Antibody variants against the NlpC/P60 domain of Listeria grayi p60

A glutamine in a short helix of the target sits where the two chains of the starting antibody meet, and both form hydrogen bonds to it. Glycine-rich loops and a strand make up much of the surrounding site. The target is the NlpC/P60 domain of the probable endopeptidase p60 from Listeria grayi, and the binder is an antibody Fv. All structures and outcomes here are computed predictions, plausible but untested by experiment.

Target sequence: SASFSALYAEAKKHLGKPYTWGARGPSTFDCSGFTSYVFNQVGLSLSGNSATQYANSTKISESQAQPGDLVFFNYGSGIAHVGIYIGGGQMIDAQDNGVSIDNIHGNGWGQYLVGFGRV

Starting design: VH: QVQLVQSGAEVKKPGASVKVSCKASGYTFTDHAIHWVRQAPGQGLEWIGYIMPEYDYTYYNQKFKNRVTMTRDTSTSTAYMELSRLRSEDTAVYYCARPGIDKSTKTSALDIWGQGTTLTVSS VL: DIQMTQSPSSLSASVGDRVTITCKASQSVSKNGYNFLNWYQQKPGKAPKLLIYAASTLQSGVPSRFSGSGSGTDFTLTISPVQAEDFATYYCQQNYQHPFTFGAGTKLELK

The two are predicted to dock like this:
Amino acid sequence: SASFSALYAEAKKHLGKPYTWGARGPSTFDCSGFTSYVFNQVGLSLSGNSATQYANSTKISESQAQPGDLVFFNYGSGIAHVGIYIGGGQMIDAQDNGVSIDNIHGNGWGQYLVGFGRV
Amino acid sequence: QVQLVQSGAEVKKPGASVKVSCKASGYTFTDHAIHWVRQAPGQGLEWIGYIMPEYDYTYYNQKFKNRVTMTRDTSTSTAYMELSRLRSEDTAVYYCARPGIDKSTKTSALDIWGQGTTLTVSS
Amino acid sequence: DIQMTQSPSSLSASVGDRVTITCKASQSVSKNGYNFLNWYQQKPGKAPKLLIYAASTLQSGVPSRFSGSGSGTDFTLTISPVQAEDFATYYCQQNYQHPFTFGAGTKLELK
């Protein structure tokens, strides 16, 4: 949709930017800092760490997930990673090698996937 | 002691359904996924899918997508796998298994396995 | 789907021998320095037992005579020296991409 187009265009500006724990952009990001920054830049409210973003989102089944929804991962001991779902089993996310497009069911991510949320 | 204990052997006819249980003990059930893996007689291992008990999130191998349902009861620390529209090819030992947690390697292999539940599907 | 090809399908060895089992993935199961390849041992009538994860990390309680190496598409499990209790079937498994897949197995038999 037009709403997703703007969100994704903003997200793509940051491809390759470094990951820094606790960073909220625009120079470096952590996972939830990236999602918050991108949403806020297009006028959508999103705040908190990945666990807070999960708790505050509307839970969406994988079959109903749409581009622009958030996707969440748990390594054990709670939600620890979040990305922006872009459809086709892919997300754009900030992870230890920077902001990149990743496969939510591959690239080692699938084993941690726990759900989707809509802001 | 960490363990997974499965329900007993099942004999079913084609077209029926089976529901296998997997009771966890010795660890916090909601901290780990539960995977299901099967092994047909004389054959290798085949991954069916997993459930994340805290989130009730499931992912199924597409081979089984329309025939398998994974659920859990967090109050009894028990995971379940139901396979419907059984065929003779579903004859196998069905295992539940838990991945370990090792954040330093960013991977989780299946470190604890149930004893297996034998399913025989015959007419 | 990522296919995992093990070789050999079986081999015979004596106690004390050095044994190498290979596992080849149809595409890379490594990313960013992490290897999503695991090894399991299975004896008849028993559930599989984890030996090695992340290609080379030895599971707690597994003897140091087991070792793993490799990255990308090519991986090896080495047993040296083979002990009597090591006669079993060995499986590699990738947990890189859904669906997770296992090799067909390598049966290690007493010569």

Numbering is sequential along each chain. Each design is made from the best design so far, and mutations carry forward only where stated.

Light-chain N32→T changes a CDR-L1 asparagine that hydrogen-bonds to target N97. Against the starting design, it likely ties on predicted binding. Threonine only grazes target N97, suggesting that this bond contributes little.

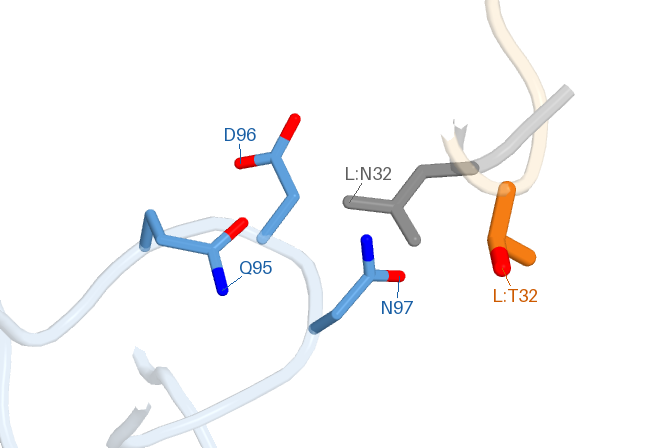
Light-chain N32→T near target Q95, D96 and N97, with the old side chain gray, the new one orange and target residues blue. In every panel, a dashed line is a polar contact in that particular model; only those that persist from model to model count as bonds in the text.

Heavy-chain Y57→T/I101→Y is combined with light-chain N32→H/H98→L. Heavy-chain Y57 (CDR-H2) bonds to target E62 and rests on target L113 and V114, while heavy-chain I101 (CDR-H3) touches target G76. The light-chain pair contacts target N97, H105 and G110. Bearing these mutations, the binder is predicted to bind far less strongly. No reliable bound structure emerges, so contacts cannot identify the cause.

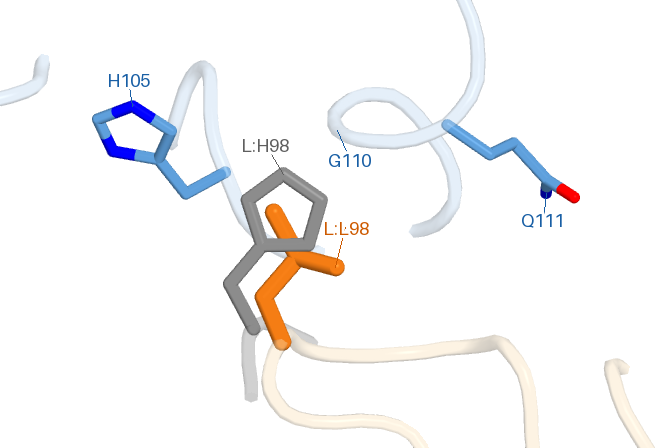
Light-chain H98→L near target H105, G110 and Q111.

Light-chain H98→L alone replaces a CDR-L3 histidine that hydrogen-bonds to target H105 and the backbone of target G110. This variant is expected to bind slightly more avidly than the starting design, and it carries forward. Leucine loses the side-chain bonds but still lies against both residues and keeps the backbone pairing with target H105, which may be enough here.

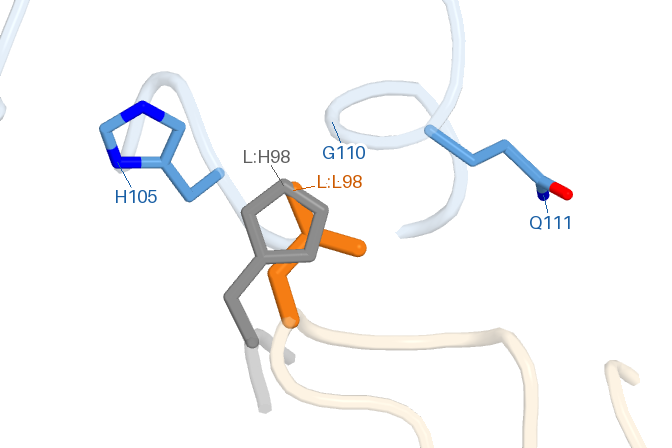
Light-chain H98→L beside target H105, G110 and Q111.

Heavy-chain P99→L changes a CDR-H3 proline with no steady target contact, and light-chain L98→H reverts the leucine lying against target H105 and G110. The pair appears to improve predicted binding, and both carry forward. Histidine regains its bond to target H105, the new leucine brushes target Q111 and Y112, and heavy-chain I101 reaches target Y112. Removing proline may let the loop settle more favorably, although that mutation is not tested alone.

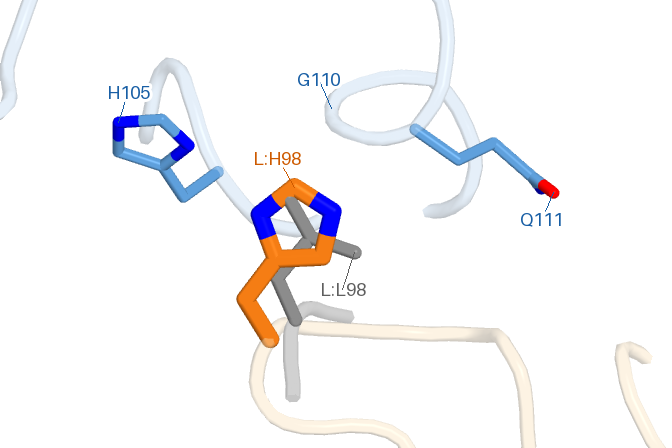
Light-chain L98→H near target H105, G110 and Q111.

Heavy-chain Y57→E and light-chain H98→R replace the tyrosine covering target E62, L113 and V114 and the histidine bonded to target H105. Against the best design so far, they are predicted to lose heavily on binding. Glutamate still touches target V114 but brings its negative charge close to target E62, and arginine loses the backbone pairing with target H105. Repulsion and lost packing may both contribute.

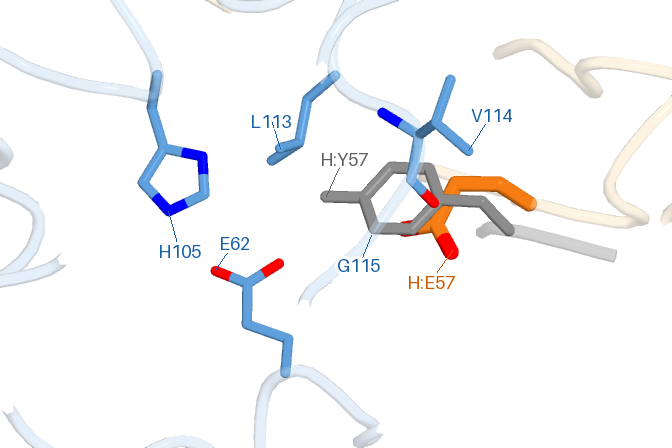
Heavy-chain Y57→E near target E62, L113 and V114.

Heavy-chain Y55→F/K103→P alters a CDR-H2 tyrosine that bonds to target N74 amid target Y54, I79 and V114, and a CDR-H3 lysine bonded to target G76 and S77. Bearing both mutations, the binder is predicted to bind less strongly. Phenylalanine preserves the packing but lacks the bonding hydroxyl, and proline makes no lasting contact. Either loss of polar contacts could be responsible.

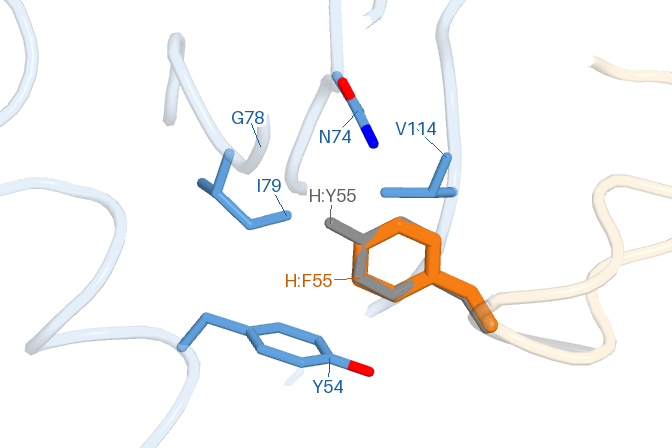
Heavy-chain Y55→F among target Y54, N74, I79 and V114.

Light-chain Y96→Q changes a CDR-L3 residue that pairs with the backbone of target N107 and G108, and also rests on and bonds to that asparagine. The variant is predicted to bind less avidly than the best design so far. Glutamine keeps the backbone pairing but trades the additional bond for one to target G108. The aromatic side chain probably fits this loop better.

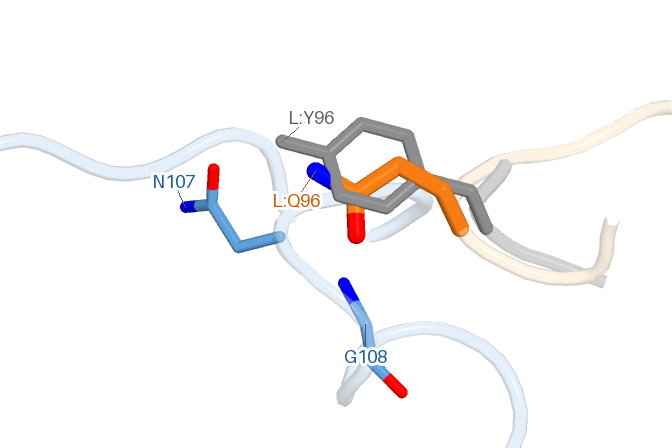
Light-chain Y96→Q beside target N107 and G108.

Light-chain N95→L replaces a CDR-L3 asparagine that holds target Q111 through both backbone and side chain. It appears to impair predicted binding. Only the backbone bond survives, suggesting that a nonpolar side chain is a poor partner for the glutamine's amide.

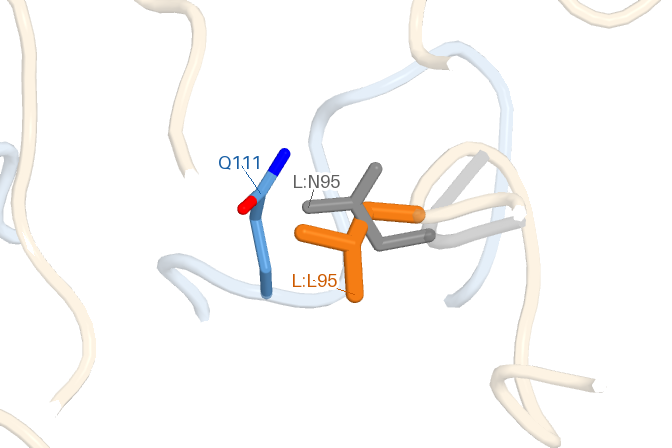
Light-chain N95→L beside target Q111.

Light-chain N32→H/H98→S changes residues bonded to target N97 and H105, respectively. Against the best design so far, the pair likely ties on computed binding. The new histidine lies against target N97 and W109, while serine retains only the backbone pairing with target H105. Either the lost bonds matter little or the new contacts offset them.

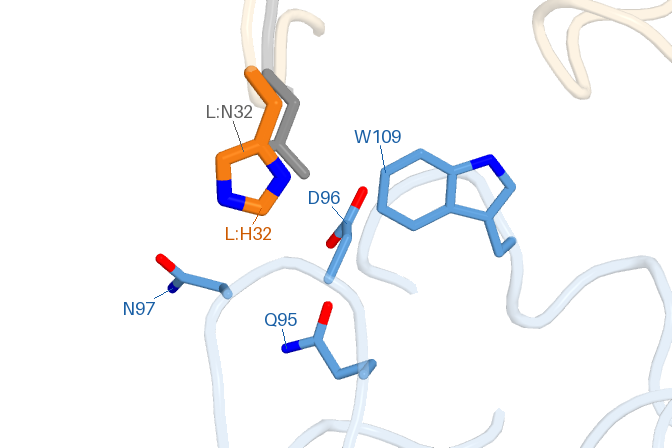
Light-chain N32→H near target D96, N97 and W109.

Heavy-chain Y57→E and light-chain K31→G replace the tyrosine over target E62, L113 and V114 and a CDR-L1 lysine that grazes target N97 and N107. Bearing these mutations, the binder is predicted to bind far less strongly. Glutamate touches only target V114, and glycine has no stable contact. Losing the tyrosine is the likelier cause, given its more extensive contacts.

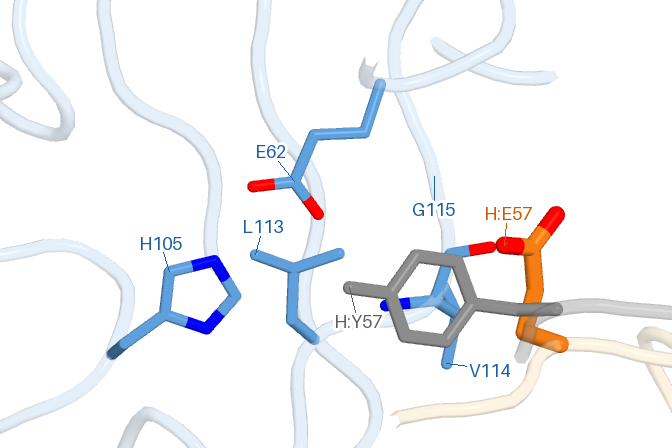
Heavy-chain Y57→E beside target E62, L113 and V114.

Heavy-chain M52→A/S108→G is combined with light-chain F36→L/Q97→E. The methionine touches target V114, the serine bonds to target Q111 and Y112, the phenylalanine rests on target G108, and the glutamine skims the loop around target H105. This variant is expected to bind slightly more avidly than the best design so far, and all four mutations carry forward. Alanine still reaches target V114, glycine bonds to target Q111 through its backbone, and both light-chain replacements make only glancing contact. Elsewhere, heavy-chain Y57 gains contact with target G115, and light-chain K31 bonds to the backbone of target N107. Smaller side chains may let neighbors settle closer, but no single mutation can be credited.

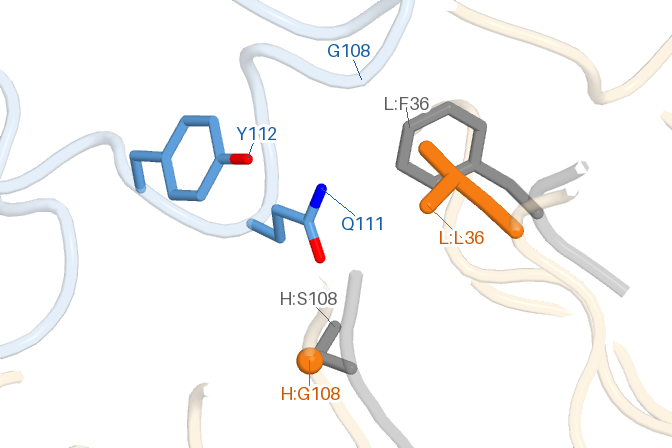
Heavy-chain S108→G and light-chain F36→L near target G108, Q111 and Y112.

Heavy-chain Y50→E/Y57→S replaces two CDR-H2 tyrosines. The first bonds to the backbone of target L113, and the second bonds to target E62 and covers target L113 through F116. The pair appears to impair predicted binding severely. Both replacements scarcely reach the target, and heavy-chain A52 and Y55 also lose contacts, suggesting that the whole loop loosens.

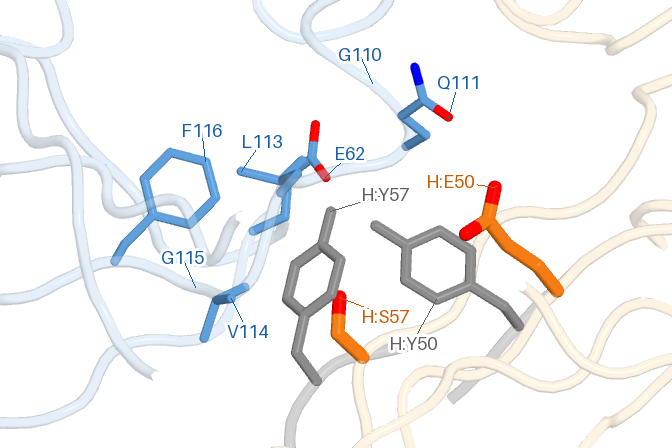
Heavy-chain Y50→E/Y57→S near target E62, Q111, L113 and V114.

Heavy-chain G100→N changes a CDR-H3 glycine with no steady target contact. Against the best design so far, it is predicted to win on binding, and it carries forward. Asparagine makes no steady contact either, so the interface does not explain the gain. Replacing a flexible glycine might stabilize the loop's bound shape.

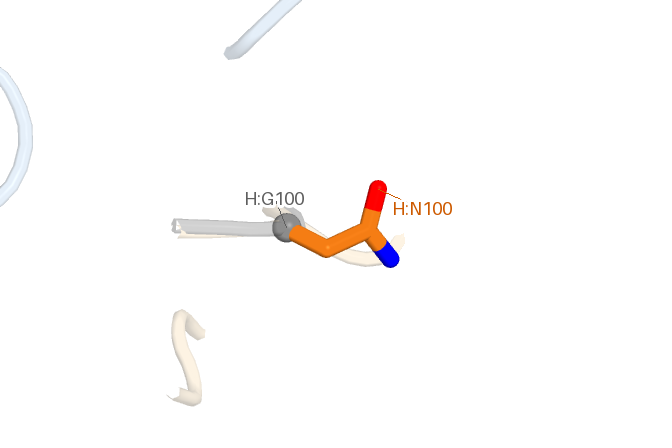
Heavy-chain G100→N, with no target residue close enough to draw.

Heavy-chain A33→P changes a CDR-H1 residue without stable target contact, and light-chain H98→L replaces the histidine bonded to target H105 and G110. Bearing both, the binder is expected to bind with essentially unchanged strength. Proline adds no contact of its own, and leucine again keeps the backbone pairing and packing, consistent with the histidine's side-chain bonds being dispensable.

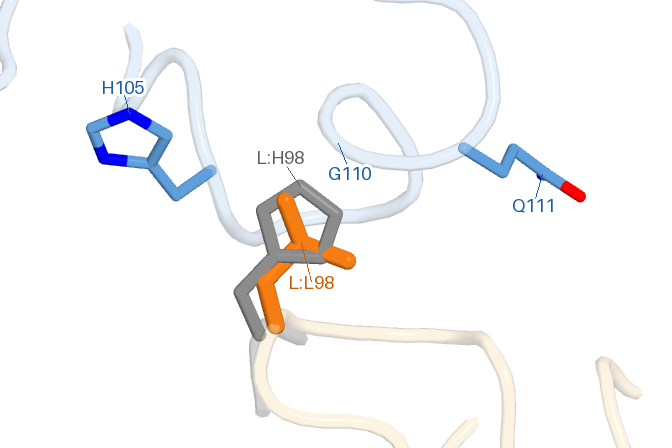
Light-chain H98→L next to target H105, G110 and Q111.

Heavy-chain I101→Y and light-chain H98→R replace the isoleucine against target Y75, G76 and Y112 and the histidine against target H105 and G110. The variant is expected to bind far less avidly than the best design so far. Arginine forms a salt bridge with target E62, but tyrosine loses contact with target G76, and heavy-chain Y55 loses its bond to target N74. Either larger side chain may disturb the surrounding fit.

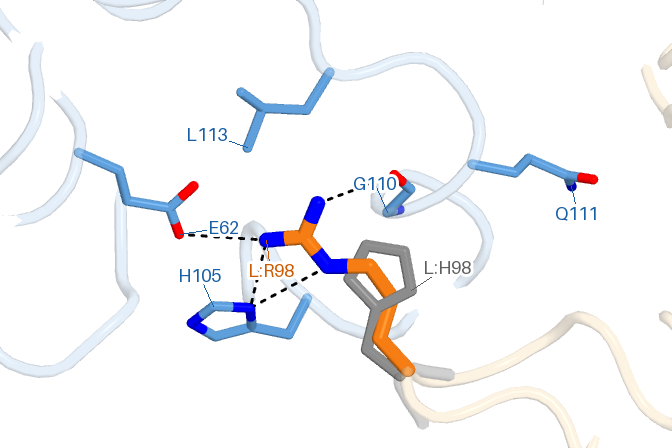
Light-chain H98→R near target E62, H105 and G110.

Light-chain N32→H alone changes an asparagine that now only brushes target D96 and N97. It appears to have no appreciable effect on predicted binding. Histidine settles against target D96, a contact that seems to add little.

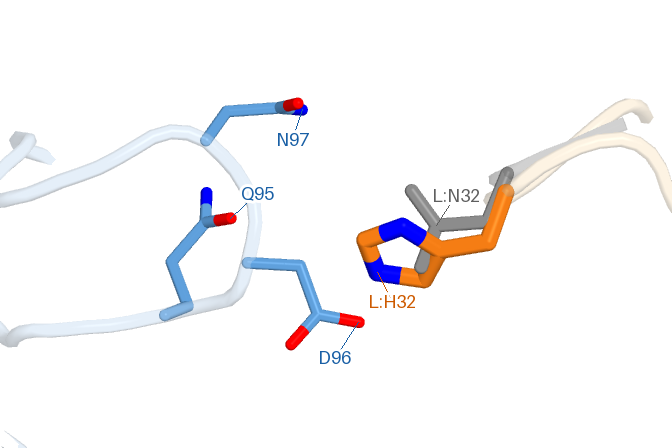
Light-chain N32→H near target Q95, D96 and N97.

Heavy-chain Y55→V and light-chain H98→N replace the tyrosine among target Y54, N74, I79 and V114 and the histidine bonded to target H105 and G110. Against the best design so far, they lose by a wide margin on computed binding. Valine touches only target Y54 and K59, while asparagine keeps the backbone pairing with target H105 and contact with target G110. Because leucine and serine seem tolerated at the light-chain position, the lost tyrosine is the stronger suspect.

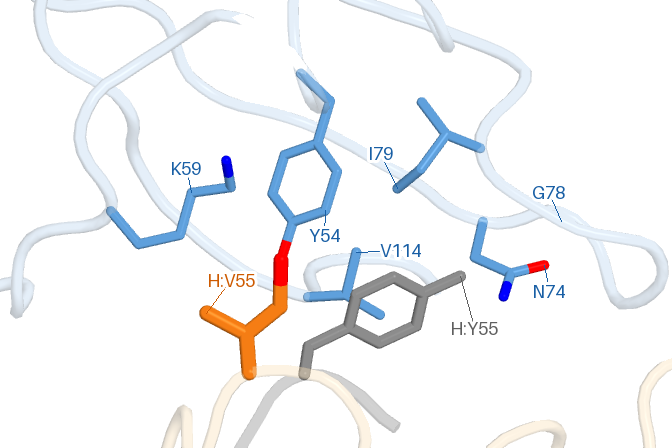
Heavy-chain Y55→V near target Y54, K59, N74, I79 and V114.

Heavy-chain Y50→L and light-chain K31→S change residues bonded to the backbones of target L113 and N107, respectively. Bearing both, the binder is predicted to bind about as strongly as the best design so far. Leucine loses steady contact, while serine keeps the backbone bond and adds another bond and packing to target N107. The effects may cancel, or both may be small.

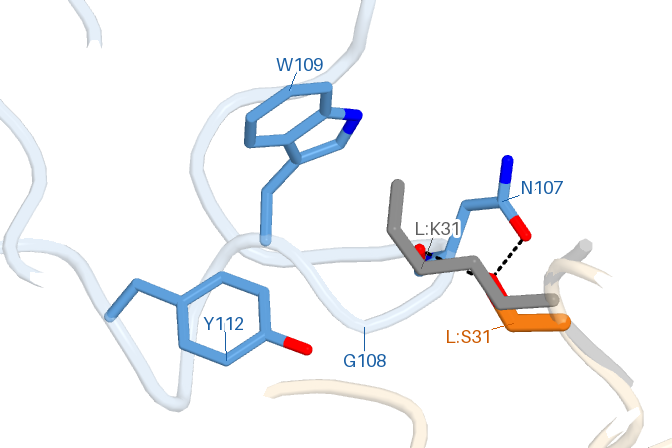
Light-chain K31→S near target N107, G108 and W109.

The best design overall carries heavy-chain M52→A/P99→L/G100→N/S108→G and light-chain F36→L/Q97→E. It is predicted to bind far better than the starting design, with a confidently modelled interface.

Final design: VH: QVQLVQSGAEVKKPGASVKVSCKASGYTFTDHAIHWVRQAPGQGLEWIGYIAPEYDYTYYNQKFKNRVTMTRDTSTSTAYMELSRLRSEDTAVYYCARLNIDKSTKTGALDIWGQGTTLTVSS VL: DIQMTQSPSSLSASVGDRVTITCKASQSVSKNGYNLLNWYQQKPGKAPKLLIYAASTLQSGVPSRFSGSGSGTDFTLTISPVQAEDFATYYCQQNYEHPFTFGAGTKLELK

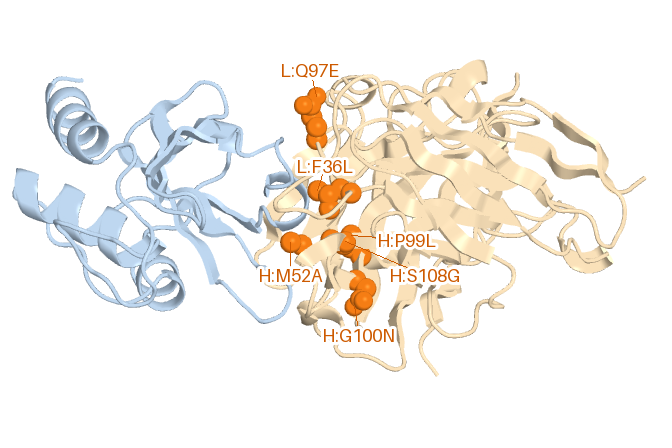
The final complex, with the target pale blue, the binder pale orange and side chains that differ from the start as orange spheres.

For this target, the predictions favor tyrosines at heavy-chain positions 55 and 57, whose rings cover the surface around target V114 while their hydroxyls can bond to target N74 and E62. Every design replacing either fares worse, although always alongside other mutations. On the light chain, they favor Y96 against target N107 and polar N95 near target Q111. In CDR-H3, they favor heavy-chain L99 and N100, which may act through loop shape, and retaining heavy-chain I101 against target Y75, G76 and Y112.

Light-chain position 32 accepts asparagine, threonine or histidine, and light-chain position 98 accepts histidine or leucine, both pairing with the backbone of target H105. The predictions disfavor small or acidic replacements for heavy-chain Y57, as well as the combinations containing heavy-chain Y101 or light-chain R98, even when a new salt bridge forms.